# Tuning a nanobody against a viral YqeY-like protein

The surface that this nanobody covers on its target, a viral YqeY-like protein, is built mostly from helices. Aromatic side chains from the middle of the target sequence lie beside charged residues from its N-terminal region. All structures and binding effects described here are computed predictions, not measurements.

Target sequence: MIREKIDNLIKQAMLDKDQPRTEVLRAIKNEFLVYQTAKNAKPLDDAAEIAILNKMMKQRKDSAEQYKQAGRLDLESNEIYEISFISTFLPRKATVEDIENALFEVMLEKGWASIKSGPQIPKKCMGEAIKAAKEKLSNVDGKELSDIVKTYLE

Starting nanobody: QVQLQESGGGLVQAGGSLRLSCAASGSISSIAFTGWYRQAPGKQRELLASISNDGLTSYADSVKDRFTISRDNAKNTVYLQINSLKPEDTAVYYCNSLFNEGPFVIVGYWGQGTQVTVSS

Co-folded model of the target and the binder:
Amino acid sequence: MIREKIDNLIKQAMLDKDQPRTEVLRAIKNEFLVYQTAKNAKPLDDAAEIAILNKMMKQRKDSAEQYKQAGRLDLESNEIYEISFISTFLPRKATVEDIENALFEVMLEKGWASIKSGPQIPKKCMGEAIKAAKEKLSNVDGKELSDIVKTYLE
Amino acid sequence: QVQLQESGGGLVQAGGSLRLSCAASGSISSIAFTGWYRQAPGKQRELLASISNDGLTSYADSVKDRFTISRDNAKNTVYLQINSLKPEDTAVYYCNSLFNEGPFVIVGYWGQGTQVTVSS
Repeated sequence: MIREKIDNLIKQAMLDKDQPRTEVLRAIKNEFLVYQTAKNAKPLDDAAEIAILNKMMKQRKDSAEQYKQAGRLDLESNEIYEISFISTFLPRKATVEDIENALFEVMLEKGWASIKSGPQIPKKCMGEAIKAAKEKLSNVDGKELSDIVKTYLE
Repeated sequence: QVQLQESGGGLVQAGGSLRLSCAASGSISSIAFTGWYRQAPGKQRELLASISNDGLTSYADSVKDRFTISRDNAKNTVYLQINSLKPEDTAVYYCNSLFNEGPFVIVGYWGQGTQVTVSS
């Protein structure tokens, strides 16, 4: 979806003379182009866009931490701006409540919930629980999901 | 149709403070991203601060210690607290807000601007 709007968004940012916005939008377009021209490229679909944008945010989070440690707070701030801006193109990030609701649905479907004792996930089923819950969520932090699933293990 | 309304500008003496507001109306969705900008006469527009829907903030170095951006999701409003104002802060202040208006549909709007004038 953003792939269809990116050229218009860049043009508007240029007309507004919004240099920081223009730069991050061009970075997004370049990542889509790299994906589309890769030797084993799959079609750029919504899932690929989400994956690319999350990767871009992770790279900038790592850079921001490096700049912070180096005392370059000006460069850290630029990275935070880009993370913040890129995040607006993702589906709303799942909250703890969203994750728990999805996980409870998974527990009921898998028969892991008990009427009398509440939800419990077999330890050997942690990976299955994560995968099934992730399929019910459009945008979720993998570490946060894993941490929450761990709290419901037997 | 989405409309952004800035308010809170005005005339203030040096050392004073103002709280600028950027309120959205006419939108089904909440504000996804806001940047606050200013433009002084004869100067280029500059980005001062930004805030995402998750509350992640960023500031220009020139205002980092004096300005604070915040949001109120219930009111669909973004605020810019501007403290320790100097004559050099005299400018028209603008907000630009992005809205999610459908699956992956992001649309941006500018407000009309609010004048901040700092007298010595």

Numbering runs sequentially along each chain rather than by an antibody scheme, and residues belong to the nanobody unless marked as the target's. Each design is made from, and compared with, the best so far, called the reference. The starting nanobody is the first reference.

## I51A

I51, in CDR2, only grazes target S84. Shortening it to alanine is predicted to impair binding severely, and no reliable complex emerges. So slight a contact cannot explain the loss; isoleucine may instead support CDR2 from within the fold.

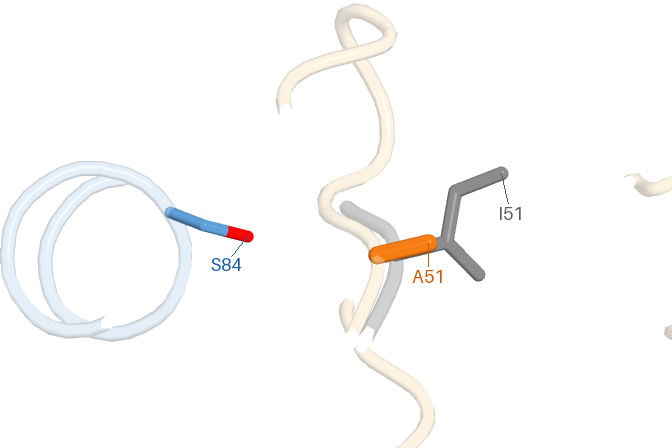
I51A near target S84, with the old side chain gray, the new one orange and target residues blue. Each close-up shows one of several predicted models, with close polar atoms joined by dashes; the text goes by what most predictions agree on, which may be fewer bonds.

## L98E

L98, in CDR3, rests against target F85. With glutamate here, the design underperforms badly in silico. It finds no convincing placement, plausibly because burying a charge beside an aromatic ring is costly.

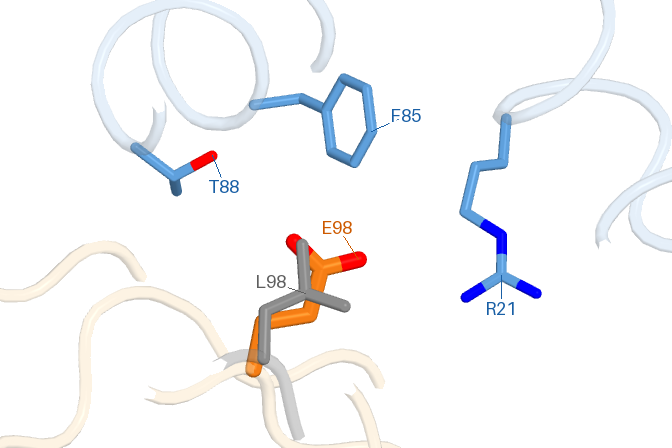
L98E with target R21, F85 and T88.

## F33R

The ring of F33, in CDR1, nestles among target Y81, S84, F85 and T88. Arginine is predicted to be strongly deleterious. The binding mode becomes uncertain, suggesting that a flexible, charged chain substitutes poorly for the ring.

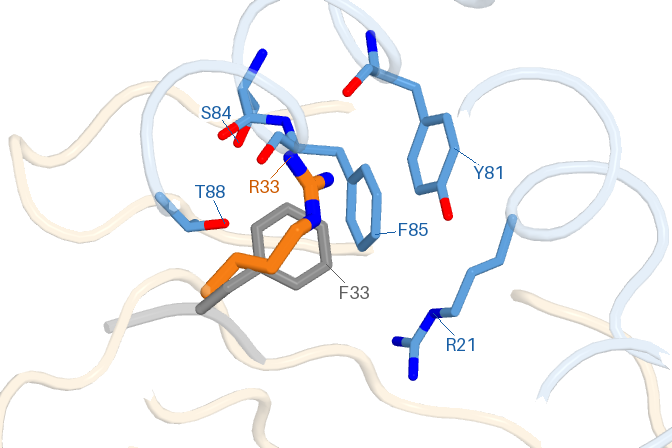
F33R with target R21, Y81, S84, F85 and T88.

## N96Y

N96, in CDR3, hydrogen-bonds to target R21. When it becomes tyrosine, the modelled interface deteriorates. Y96 merely brushes target Y81, and the nanobody shifts. New hydrogen bonds reach target S84 and S87, but F33 trades target F85 and T88 for I80, and Y37 loses its bond to target D18. Tyrosine is probably too bulky for this polar site.

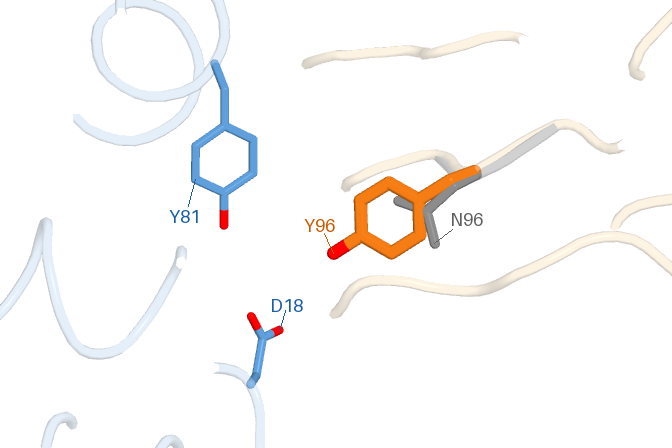
N96Y with target D18 and Y81.

## Y59F/I106F

Y59, in CDR2, makes a backbone hydrogen bond to target S77, while I106, in CDR3, lies against target F89. Placing phenylalanine at both is predicted to improve binding, and this design becomes the reference.

Both contacts persist, as expected at position 59, where the bond needs no side-chain hydroxyl. Elsewhere, D61 gains contact with target L73, and L56 leaves target I83. Aromatic packing at 106 may help, but neither mutation can be credited alone.

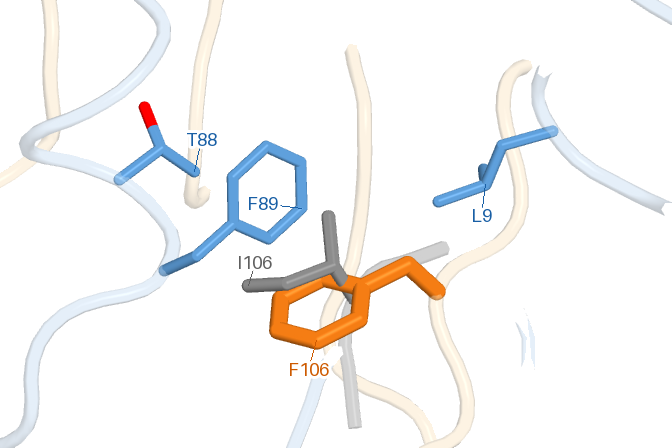
I106F with target L9, T88 and F89.

## V107N

V107, in CDR3, has no persistent contact with the target. The asparagine design outperforms the reference in silico. N107 hydrogen-bonds to target Q12, although F104 loses touch with target M1. The amide probably gives a previously idle position a polar partner. V107N joins Y59F/I106F in the reference.

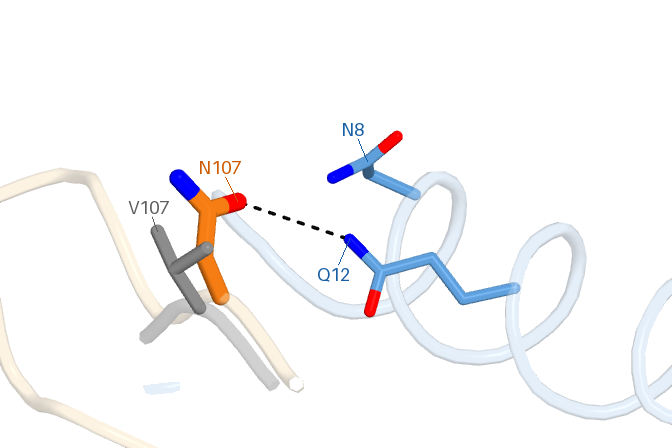
V107N with target N8 and Q12.

## N100L

N100, in CDR3, makes only glancing contact with target K5. Leucine is predicted to impair binding greatly, leaving no dependable model of the complex. The contacts do not explain this; asparagine may help shape the loop.

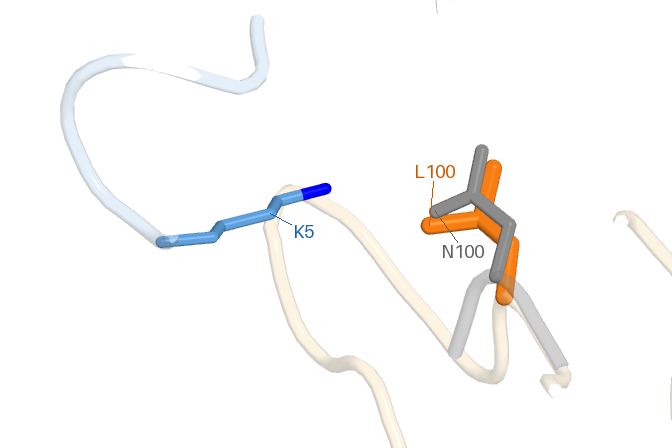
N100L near target K5.

## F106N

F106 lies against target K5 and F89. Exchanging it for asparagine is predicted to be roughly neutral, so the reference keeps F106. N106 hydrogen-bonds to target K5, while F104, V105 and N107 gain packing against target K5, F89 and Q12, respectively. These contacts appear to compensate for the missing ring.

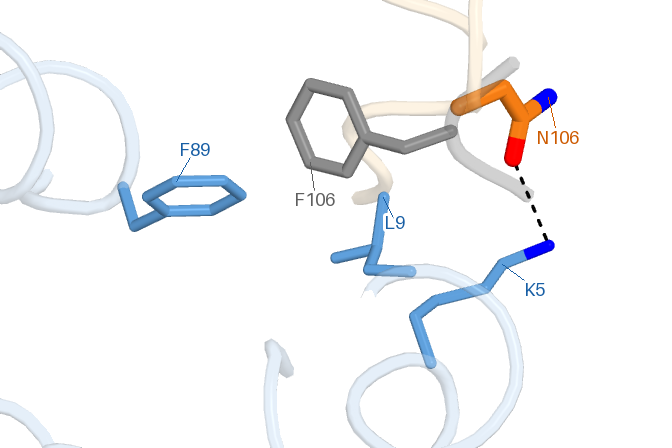
F106N with target K5, L9 and F89.

## S50I/L56I

In CDR2, S50 sits against target Y81, and L56 meets target S84 through packing and a backbone hydrogen bond. With isoleucine at both, the modelled interface deteriorates sharply. The nanobody docks differently, with I50 against target L73, E76 and S77, and I56 skimming target E76 and I80. Branched side chains may crowd the original arrangement, though their effects cannot be separated.

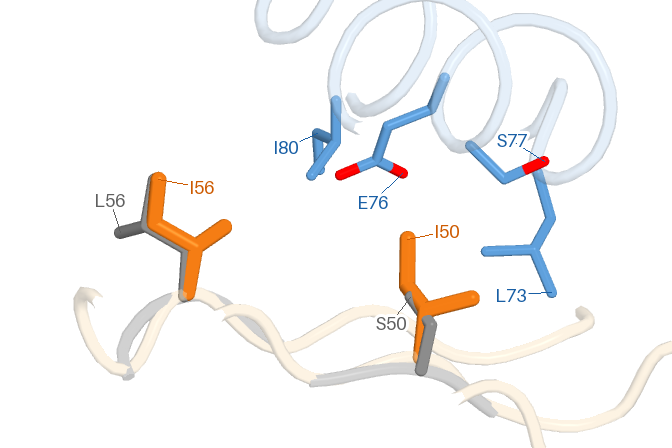
S50I/L56I with target L73, E76, S77 and I80.

## S52T/G102K

S52, in CDR2, lightly touches target S84, S87 and T88, and the backbone of G102, in CDR3, hydrogen-bonds to target K5. The double mutant underperforms by a wide margin in silico and has no well-defined placement. Lysine might repel target K5 or distort the loop, or threonine might crowd the helix.

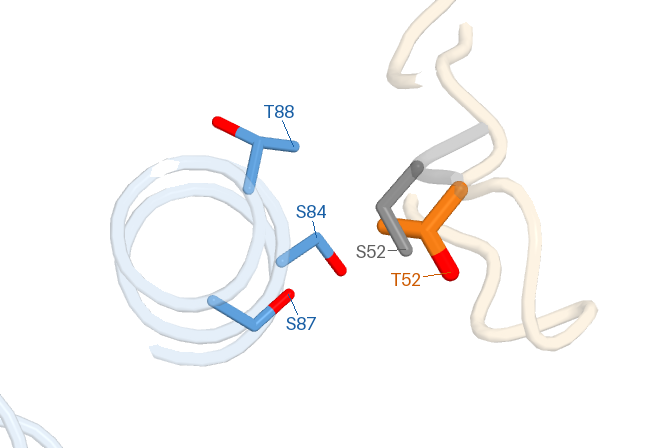
S52T with target S84, S87 and T88.

## S52H/G108Q

S52 borders target S84, S87 and T88, while G108, in CDR3, forms a backbone hydrogen bond to target Q12. Together, the mutations are predicted to be highly deleterious. No trustworthy complex results. Both enlarge small residues, and either site may lack room.

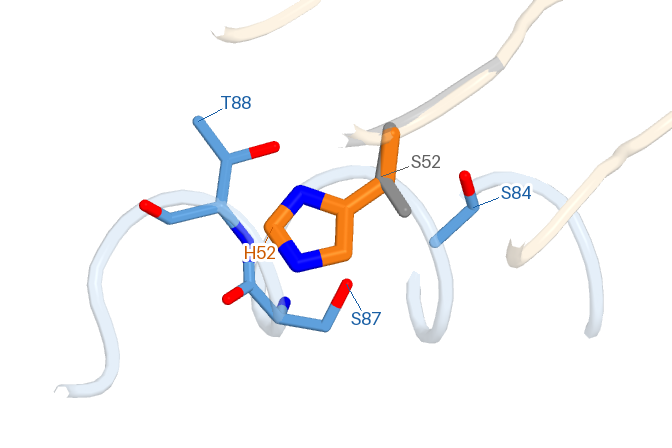
S52H with target S84, S87 and T88.

## F59I

F59 bonds to target S77 through its backbone. Isoleucine here is predicted to impair binding drastically, and the docking becomes uncertain. Since isoleucine offers the same backbone groups, the ring may matter for holding this strand in position.

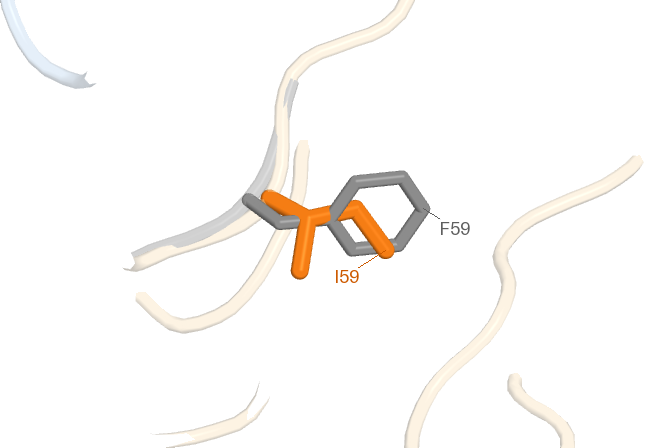
F59I, with no target residue close enough to be drawn.

## L56I/L98V

L56 packs and hydrogen-bonds at target S84, and L98 contacts target F85. This design strongly underperforms in silico. I56 keeps the packing but loses the bond, V98 leaves target F85 and only grazes target R21, and F104 parts from target E4. Exact shape seems to matter beyond hydrophobicity, though either mutation could be responsible.

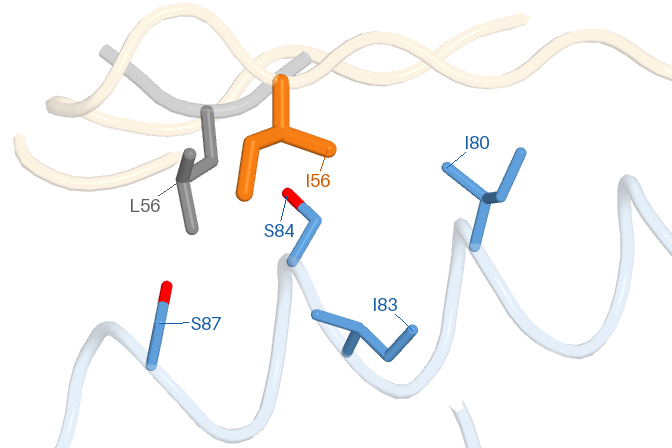
L56I with target I80, I83, S84 and S87.

## F59S

Serine replaces F59, whose backbone bonds to target S77. The modelled interface deteriorates greatly. S59 retains only faint contact with that residue, although S58 now bonds to its backbone and F104 reaches target M1. As with isoleucine, the result suggests that an aromatic ring supports the local structure.

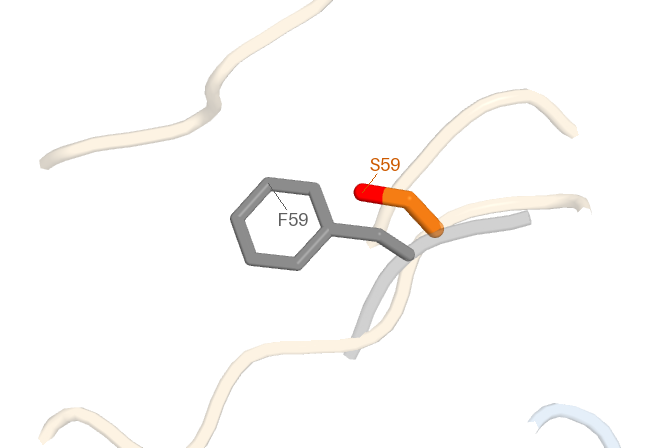
F59S, with no target residue near enough to show.

## F33M

F33 contacts target Y81, S84, F85 and T88. Methionine is predicted to be severely deleterious. It reaches the same residues, but the nanobody shifts: L56 loses target S84 and D61 loses target L73, while A32 and F104 pick up target T88 and M1. Taken with F33R, this suggests that the rigid ring helps seat the binder.

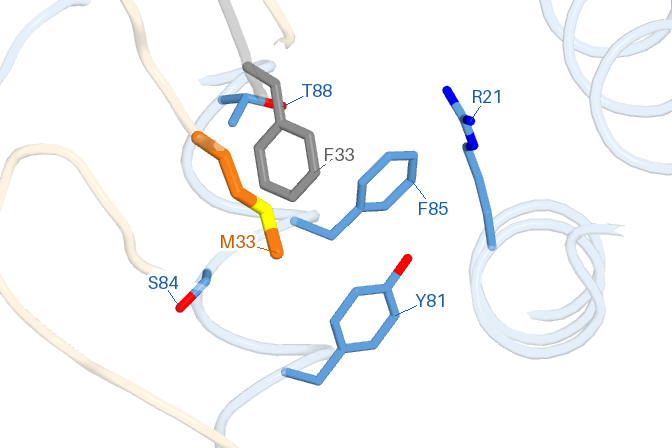
F33M with target R21, Y81, S84, F85 and T88.

## S58A

S58, in CDR2, lies against target I80 and Y81. Removing its hydroxyl is predicted to impair binding heavily, and the complex cannot be modelled with confidence. The packing contacts offer no clear explanation, though the hydroxyl may stabilize the local geometry.

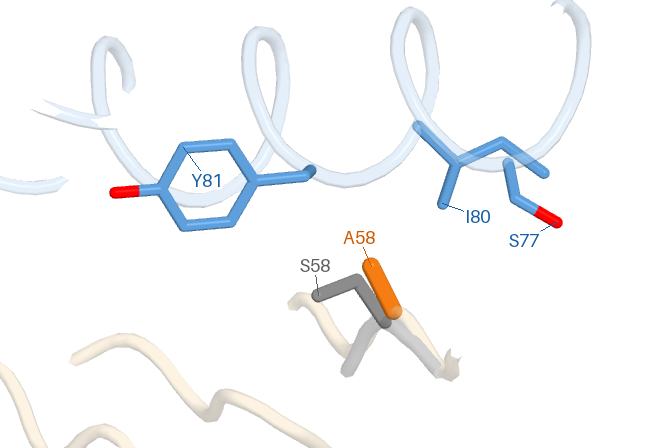
S58A with target S77, I80 and Y81.

## V105E/F106Y

V105 skims target K5, and F106 contacts target K5 and F89. The design performs about as well as the reference in silico and is not carried forward. E105 still scarcely touches target K5, while Y106 keeps only the packing against target F89. The added charge apparently finds no firm salt bridge.

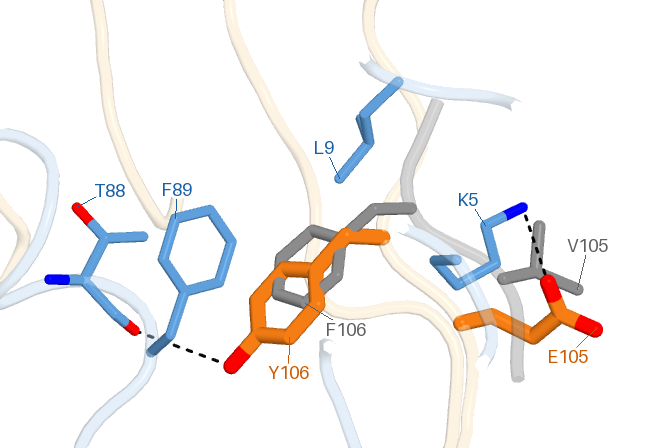
V105E/F106Y with target K5, L9, T88 and F89.

## I51L

I51 has marginal contact with target S84. Its isomer leucine underperforms in silico. The marginal contact remains, while F104 exchanges target E4 for M1. The loss is smaller than with alanine, consistent with a structural role requiring both bulk and shape.

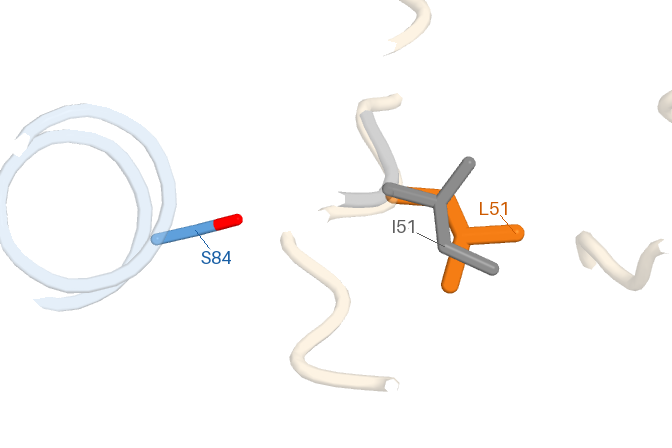
I51L near target S84.

## The final design: Y59F/I106F/V107N

The best design overall carries Y59F/I106F/V107N. It greatly outperforms the starting nanobody in silico, although confidence in its predicted interface is only moderate.

Final sequence: QVQLQESGGGLVQAGGSLRLSCAASGSISSIAFTGWYRQAPGKQRELLASISNDGLTSFADSVKDRFTISRDNAKNTVYLQINSLKPEDTAVYYCNSLFNEGPFVFNGYWGQGTQVTVSS

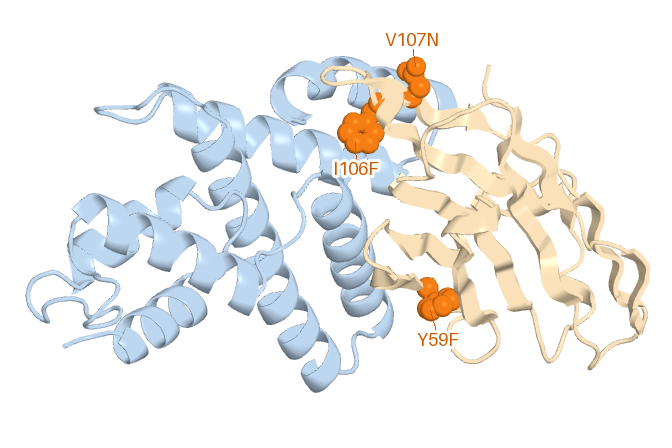
The final complex, with the target pale blue, the nanobody pale orange and the side chains that differ from the start as orange spheres.

## What this target wants from a binder

The predictions favor close packing over the target helix bearing Y81, S84, F85 and T88, with phenylalanine at binder position 33 and leucine at 98. L47, S50, L56 and S58 complete this face. Beside it, they favor hydrogen-bonding side chains: Y37 for target D18 and R21, a compact N96 for target R21, and W110 for target D16.

Asparagine at 107, paired with target Q12, is the one mutation predicted to help on its own. The backbones of G102 and G108 add bonds to target K5 and Q12. Position 106 is more permissive, accepting phenylalanine, asparagine or, alongside V105E, tyrosine. Isoleucine at 51 and an aromatic residue at 59 are preferred, probably as structural supports.

The predictions disfavor arginine or methionine at 33, charge at 98, bulk at 96, leucine at 100 and loss of the hydroxyl at 58. Enlarging S50, S52, G102 or G108, or changing L56 to isoleucine, also looks risky, although that evidence comes only from paired mutations.